The binder covers a largely helical surface of FbpA, the Fur-regulated basic protein from Clostridium, where a hydrophobic patch is bordered by polar and charged side chains and a short loop. The binder is a nanobody, numbered sequentially along its chain. Every structure described here, and every gain, loss or tie, is a computed estimate and not a measurement.

Target sequence: MSIMELNKRDLRHINKNLKYLMEQTTQQYKELNIPLSEKDYILLENAMLKALKNIKIKNKQKYTPKKYRH

Starting nanobody: QVQLVESGGGLVQPGGRLRLSCAASGFTLSILIMQWYRQSPGTERELVAAIVIEDGSADYGDSVKGRFTISRDNAKTTVYLEMNSLKPEDTATYYCSALTRTSVYWGRGTQVTVSS

Folding the sequences together gives this model.
Amino acid sequence: MSIMELNKRDLRHINKNLKYLMEQTTQQYKELNIPLSEKDYILLENAMLKALKNIKIKNKQKYTPKKYRH
Amino acid sequence: QVQLVESGGGLVQPGGRLRLSCAASGFTLSILIMQWYRQSPGTERELVAAIVIEDGSADYGDSVKGRFTISRDNAKTTVYLEMNSLKPEDTATYYCSALTRTSVYWGRGTQVTVSS
Repeated sequence: MSIMELNKRDLRHINKNLKYLMEQTTQQYKELNIPLSEKDYILLENAMLKALKNIKIKNKQKYTPKKYRH
Repeated sequence: QVQLVESGGGLVQPGGRLRLSCAASGFTLSILIMQWYRQSPGTERELVAAIVIEDGSADYGDSVKGRFTISRDNAKTTVYLEMNSLKPEDTATYYCSALTRTSVYWGRGTQVTVSS
């Protein structure tokens, strides 16, 4: 396959990390008195989700044992 | 120390174009996302564009879609905002933001004024 697929375990970890990062980001916006509209929140959440998926995919490629690569 | 420095703002006529830059330095954690926000006097900050640093994929606020393009230079941790077909309502202070896995960082802003 041209890119590694994410399994159910990978997606659970990504979703937990996403929730954590969005909570931390929301807290930082609150501390700075910067409002985060529902539309902007969704836009940022989607970007963060994509970032986390890309990191997970690259980590899987990097740590695949040599005998299972081609 | 961690620093985000915006540049490239200025005065431009309606229909004109500008290119903003945001240079990031001093980060010890990987930057996951960089963003541009803008704010006019008497309004709340508005998300303009976001870019995923690793793969360059981008998202835009509705008011700028098709006119603005965000891009990045991974080697220098610099992001750009290409602004085309500028309108008076684009007048604002533009702020760069960077998100790591733990924190949000903000620059001091650069002024864009669109006026005839």

Each variant is built on the running best, initially the starting nanobody, and compared with it. All substitutions are in the binder.

The first variant makes D55H and S57Q in CDR2, where Asp55 hydrogen-bonds to target Asn54 and Ser57 to target Lys50. For this variant, predicted binding deteriorates, and the starting design stays. No reliable complex emerges, so the loss of those hydrogen bonds is only a possible cause.

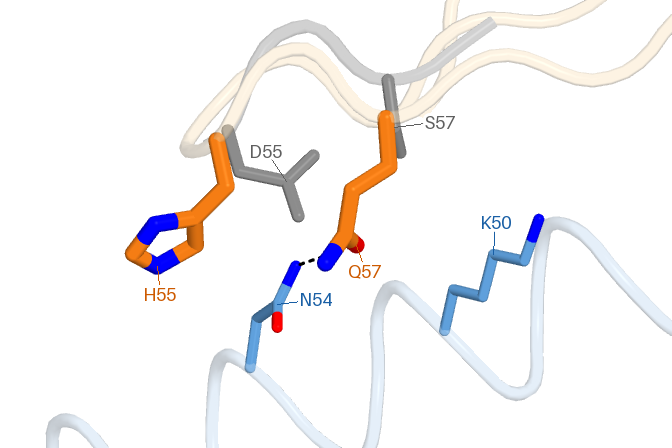
D55H and S57Q beside target Lys50 and Asn54, with old side chains in gray, new ones in orange and target residues in blue. Throughout, dashed lines are the polar contacts of just the one model drawn; only those that persist from model to model count as bonds in the text.

I33W replaces a CDR1 isoleucine resting on target Ala47 and Met48, and R101W a CDR3 arginine that grazes target Tyr20 and Leu21. The computed binding call is a loss, and the pair is dropped. The binder cannot be placed with confidence; one or both tryptophans may be too large.

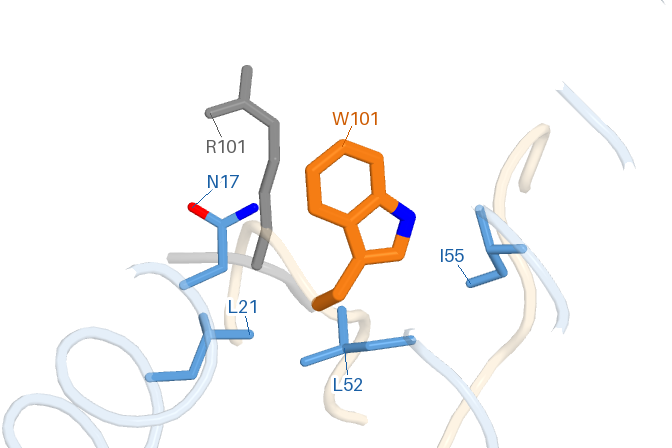
R101W with target Asn17, Leu21, Leu52 and Ile55.

L99N and S103L both alter CDR3, where Leu99 lies against target Leu44 and Ser103 just reaches target Gln28. Under this variant, interaction with the target is predicted to be strongly favoured, and it becomes the running best. Asn99 hydrogen-bonds to target Thr25 and meets Met48, Leu103 settles against target Gln28, and the backbone of binder Leu47 gains a hydrogen bond to target Asp40. Pairing an amide with the threonine hydroxyl plausibly anchors the loop, although either substitution could contribute.

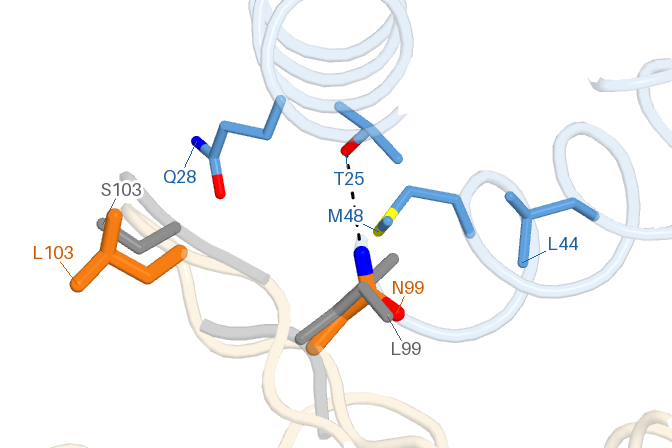
L99N and S103L with target Thr25, Gln28, Leu44 and Met48.

Q35W and T102N change Gln35, which now contacts target Leu44, and Thr102, whose backbone hydrogen-bonds to target Gln28. The binder bearing them is expected to engage the target far less tightly than the running best does. Trp35 still reaches Leu44, but Asn102 only brushes target Leu21, and the backbone bonds to target Gln28 and Asp40 disappear. Losing bonds at separate sites suggests that the binder has shifted.

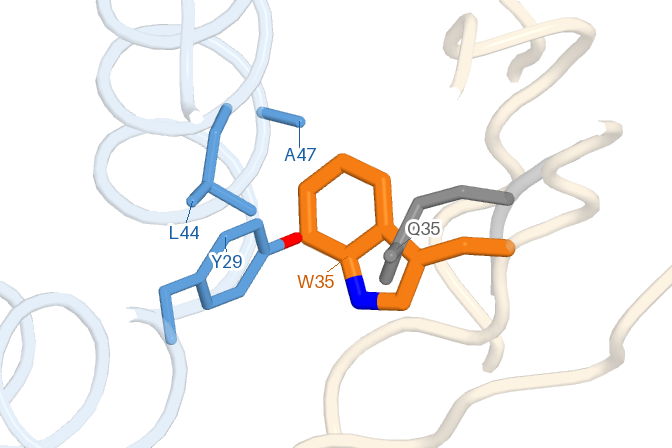
Q35W with target Tyr29, Leu44 and Ala47.

Q35K again replaces the glutamine on target Leu44, while N99W removes the asparagine that engages target Thr25 and Met48. Against the running best, the pair is predicted to leave a much poorer binder. There is no dependable model of the complex, but a charge beside a leucine and an indole in place of a small amide could each be costly.

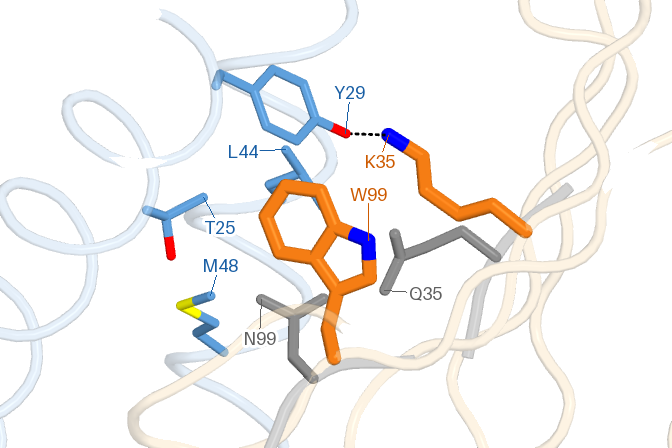
Q35K and N99W with target Thr25, Tyr29, Leu44 and Met48.

N99L restores leucine in place of the asparagine bonded to target Thr25, and T102G strips the side chain from a residue whose backbone binds target Gln28. For this variant, modelled binding deteriorates sharply. Gly102 keeps the backbone bond, but Leu99 only skims target Thr25, Tyr29, Leu44 and Met48, and binder Ile33 and Gln35 both leave target Leu44. This supports a role for the Asn99 hydrogen bond, though glycine may also loosen the loop.

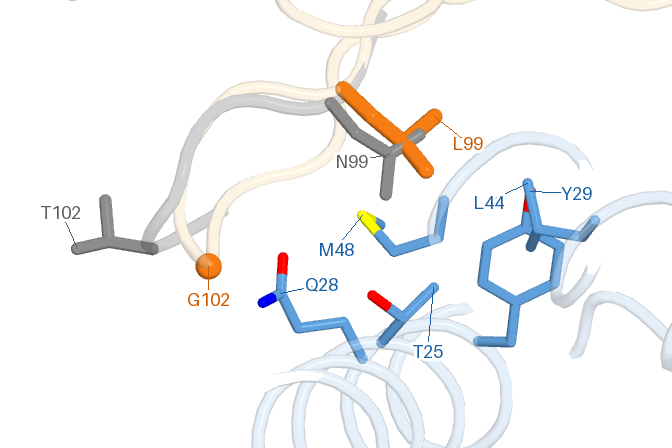
N99L and T102G with target Thr25, Gln28, Tyr29, Leu44 and Met48.

V52Y enlarges a CDR2 valine seated on target Ala47, Lys50 and Ala51, and N99F replaces the partner of target Thr25 and Met48. The predicted binding call is a large loss. No trustworthy arrangement is found. The rings may crowd sites suited to smaller residues, and phenylalanine cannot reproduce the amide's hydrogen bond.

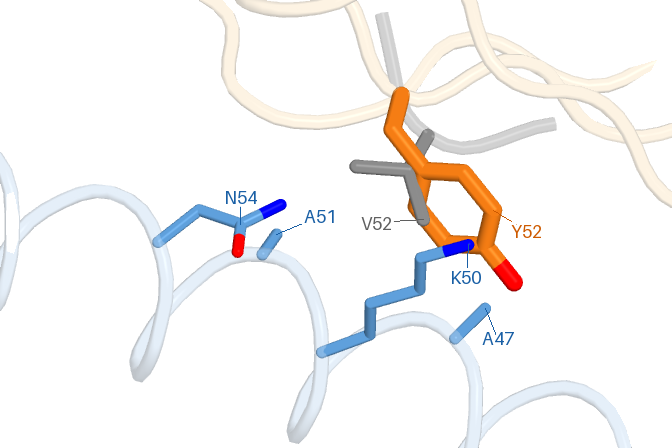
V52Y with target Ala47, Lys50, Ala51 and Asn54.

L32I alters a CDR1 leucine in light contact with target Met48, Ala51 and Ile55, and S57D a serine lying against target Lys50. Under this variant, interaction is expected to be strongly disfavoured. Ile32 sits closer to Ala51 and Ile55, and Asp57 forms a salt bridge with Lys50. However, binder Ile33 loses target Leu44, binder Val52 loses target Lys50, and the backbone bond from binder Thr102 to target Gln28 breaks. The local gains seem to come at the expense of the wider fit.

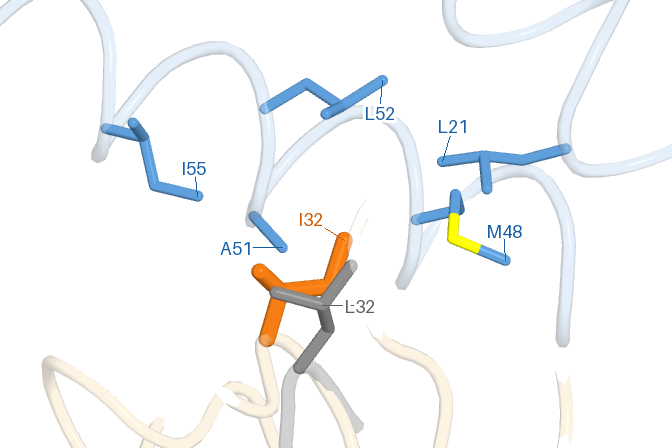
L32I with target Leu21, Met48, Ala51, Leu52 and Ile55.

I33V trims the isoleucine that contacts target Leu44, Ala47 and Met48, and R101F replaces an arginine that scarcely reaches target Leu21. The binder bearing both is predicted to engage the target more tightly than the running best does, and takes its place. Val33 retains Ala47 and Met48, while Phe101 nestles against target Leu21, Leu52 and Ile55. Covering these hydrophobic residues with a ring is a likely benefit, though the valine's share cannot be separated.

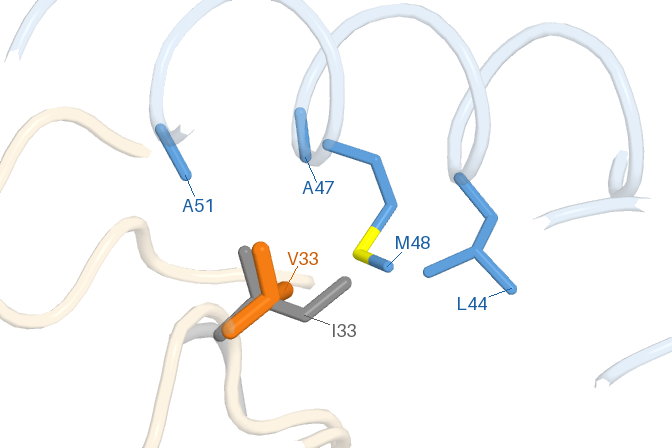
I33V with target Leu44, Ala47, Met48 and Ala51.

L29S changes a CDR1 leucine with no persistent target contact, and L103N a leucine that by now only grazes target Gln28. Against the running best, the pair is predicted to give a better binder, and both are carried forward. Ser29 likewise has no steady partner, Asn103 stays at the fringe of Gln28, and binder Phe101 trades target Leu21 for Tyr20. These contacts do not clearly explain the gain.

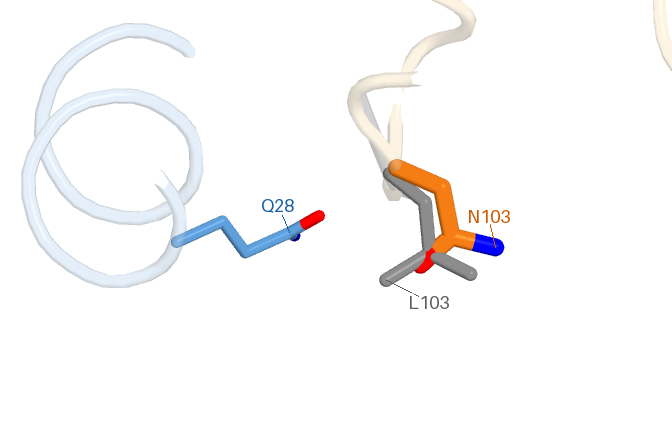
L103N with target Gln28.

L32W replaces a leucine loosely touching target Leu21, Ala51 and Ile55, and N99F again removes the amide at target Thr25 and Met48. For this variant, computed binding deteriorates greatly. The complex is too uncertain to read, but the result is consistent with a need for asparagine at binder position 99, limited room at 32, or both.

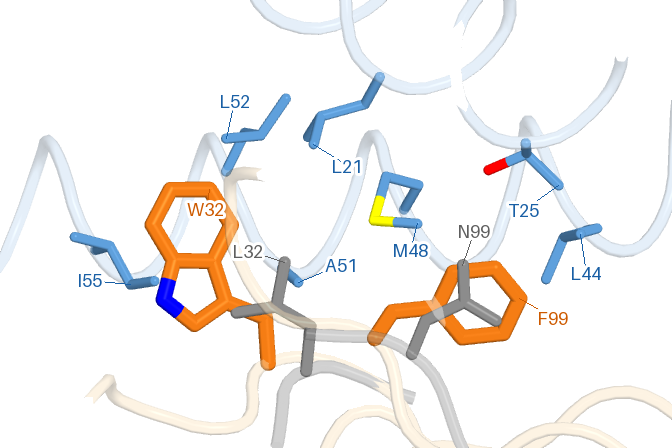
L32W and N99F with target Leu21, Thr25, Leu44, Met48, Ala51, Leu52 and Ile55.

A50I and V52W add bulk to CDR2, where Ala50 brushes target Leu43 and Ala47, and Val52 sits on target Ala47, Lys50 and Ala51. The modelled binding call is a large loss. Ile50 meets target Leu44 and Ala47, Trp52 lies on target Ala51 and Asn54, and binder Val104 loses target Thr25. The indole probably cannot fit where valine sits so close to the helix.

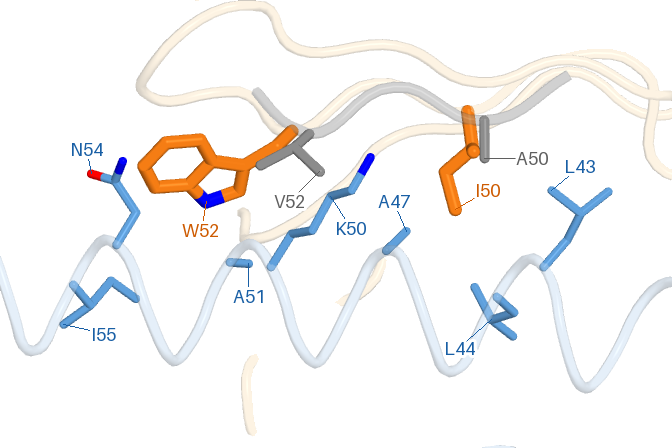
A50I and V52W with target Leu43, Leu44, Ala47, Lys50, Ala51 and Asn54.

A50L enlarges the same alanine near target Leu43 and Ala47, while D55W replaces the aspartate bonded to target Asn54. Under this variant, interaction is predicted to be essentially unaffected, and the running best stays. Leu50 contacts target Leu43, Leu44 and Ala47, Trp55 leans on Asn54, and binder Thr102 picks up target Tyr20. Added packing may offset the lost hydrogen bond, or neither change may matter much.

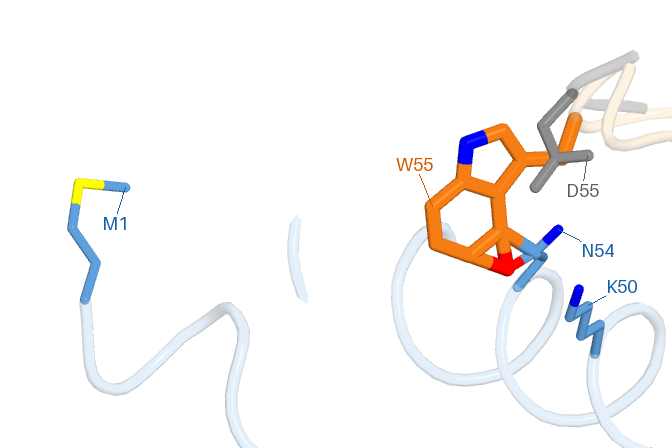
D55W with target Met1, Lys50 and Asn54.

A50W puts a ring at that lightly engaged alanine, and V52N makes the residue on target Ala47, Lys50 and Ala51 polar. The binder bearing them is expected to hold the target far less tightly than the running best does. Trp50 contacts Ala47, but Asn52 only skims target Lys50 and Asn54. Binder Phe101 gains target Leu21 and Ile55, yet binder Val33, Gln35 and Tyr37 lose their packing against target Met48, Leu44 and Tyr29, respectively. The centre of the interface appears to be prised apart.

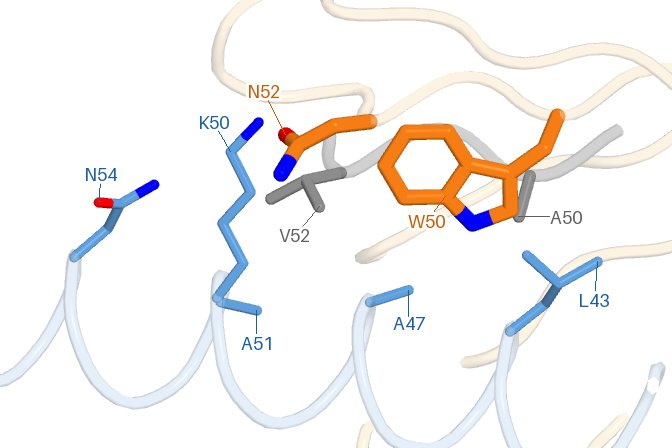
A50W and V52N with target Leu43, Ala47, Lys50, Ala51 and Asn54.

L32F and V52L enlarge Leu32, at the edge of target Leu21, Ala51 and Ile55, and Val52, on target Ala47, Lys50 and Ala51. Against the running best, they are predicted to leave a much poorer binder. Leu52 keeps the valine's partners, Phe32 presses on target Met48 and Ala51, and binder Phe101 regains target Leu21. However, binder Val33 loses target Ala47 and Met48, and binder Asn99 its bond to target Thr25. The extra volume probably displaces these neighbours.

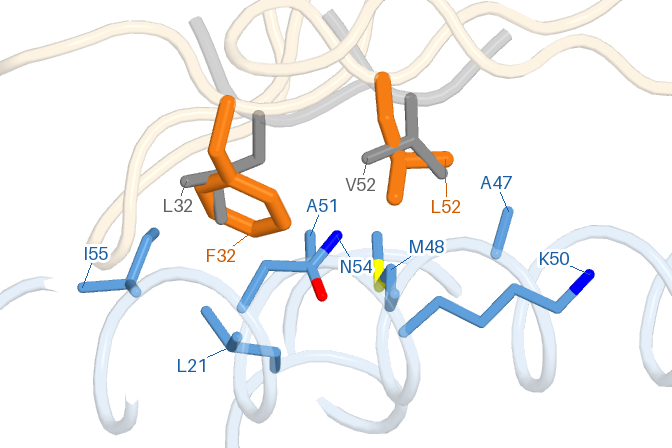
L32F and V52L with target Leu21, Ala47, Met48, Lys50, Ala51 and Ile55.

F101L removes the ring now lying against target Asn17, Tyr20 and Leu52, and N103D adds a charge where asparagine grazes target Gln28. For this variant, predicted binding deteriorates. Leu101 makes only glancing contact with target Leu21 and Leu52, Asp103 remains marginal, and binder Val104 loses target Thr25. Leucine likely covers this patch less well than phenylalanine, though the new charge may also count.

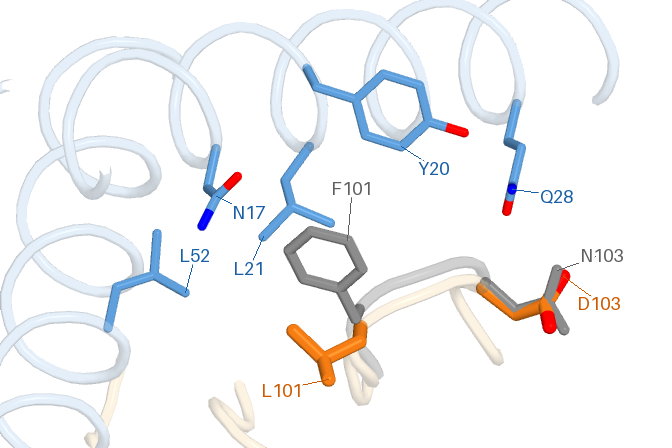
F101L and N103D with target Asn17, Tyr20, Leu21, Gln28 and Leu52.

The best design overall carries L29S, I33V, L99N, R101F and S103N relative to the start. It is predicted to bind far better than the starting nanobody, and its interface is modelled with confidence.

Final sequence: QVQLVESGGGLVQPGGRLRLSCAASGFTSSILVMQWYRQSPGTERELVAAIVIEDGSADYGDSVKGRFTISRDNAKTTVYLEMNSLKPEDTATYYCSANTFTNVYWGRGTQVTVSS

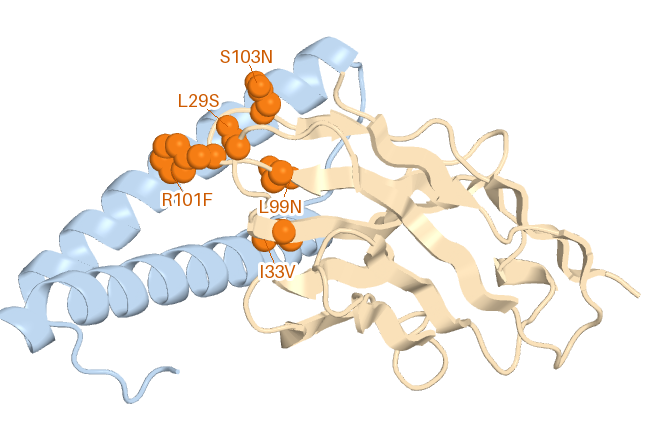
The final complex, with the target in pale blue, the binder in pale orange and side chains that differ from the start as orange spheres.

Because substitutions come in pairs, preferences at single positions remain inferences. In CDR3, the predictions favour asparagine at 99 to hydrogen-bond with target Thr25, phenylalanine at 101 against target Tyr20 and Leu52, and backbone bonds from 102 and 104 to target Gln28. Over target Ala47, Met48 and Ala51 they favour compact hydrophobic residues, with valine at binder positions 33 and 52 and leucine retained at 32.

The surrounding contacts are untested but persist from the start. Binder Tyr37 hydrogen-bonds to target Tyr29, binder Glu44, Arg45 and Trp106 cover the target loop at Ile34 and Pro35, and binder Leu47 lies on target Asp40 and Leu43. Binder Glu54 and Asp62 form salt bridges with target Lys58 and Lys39, respectively.

The predictions accept small, neutral polar residues at binder positions 29 and 103, and tolerate leucine at 50 together with tryptophan at 55. They disfavour designs that put a hydrophobic residue at 99, place tryptophan at 33, or replace binder Leu32, Gln35 or Val52. Above all, they argue against gaining a local contact at the cost of the central packing and the CDR3 hydrogen bonds.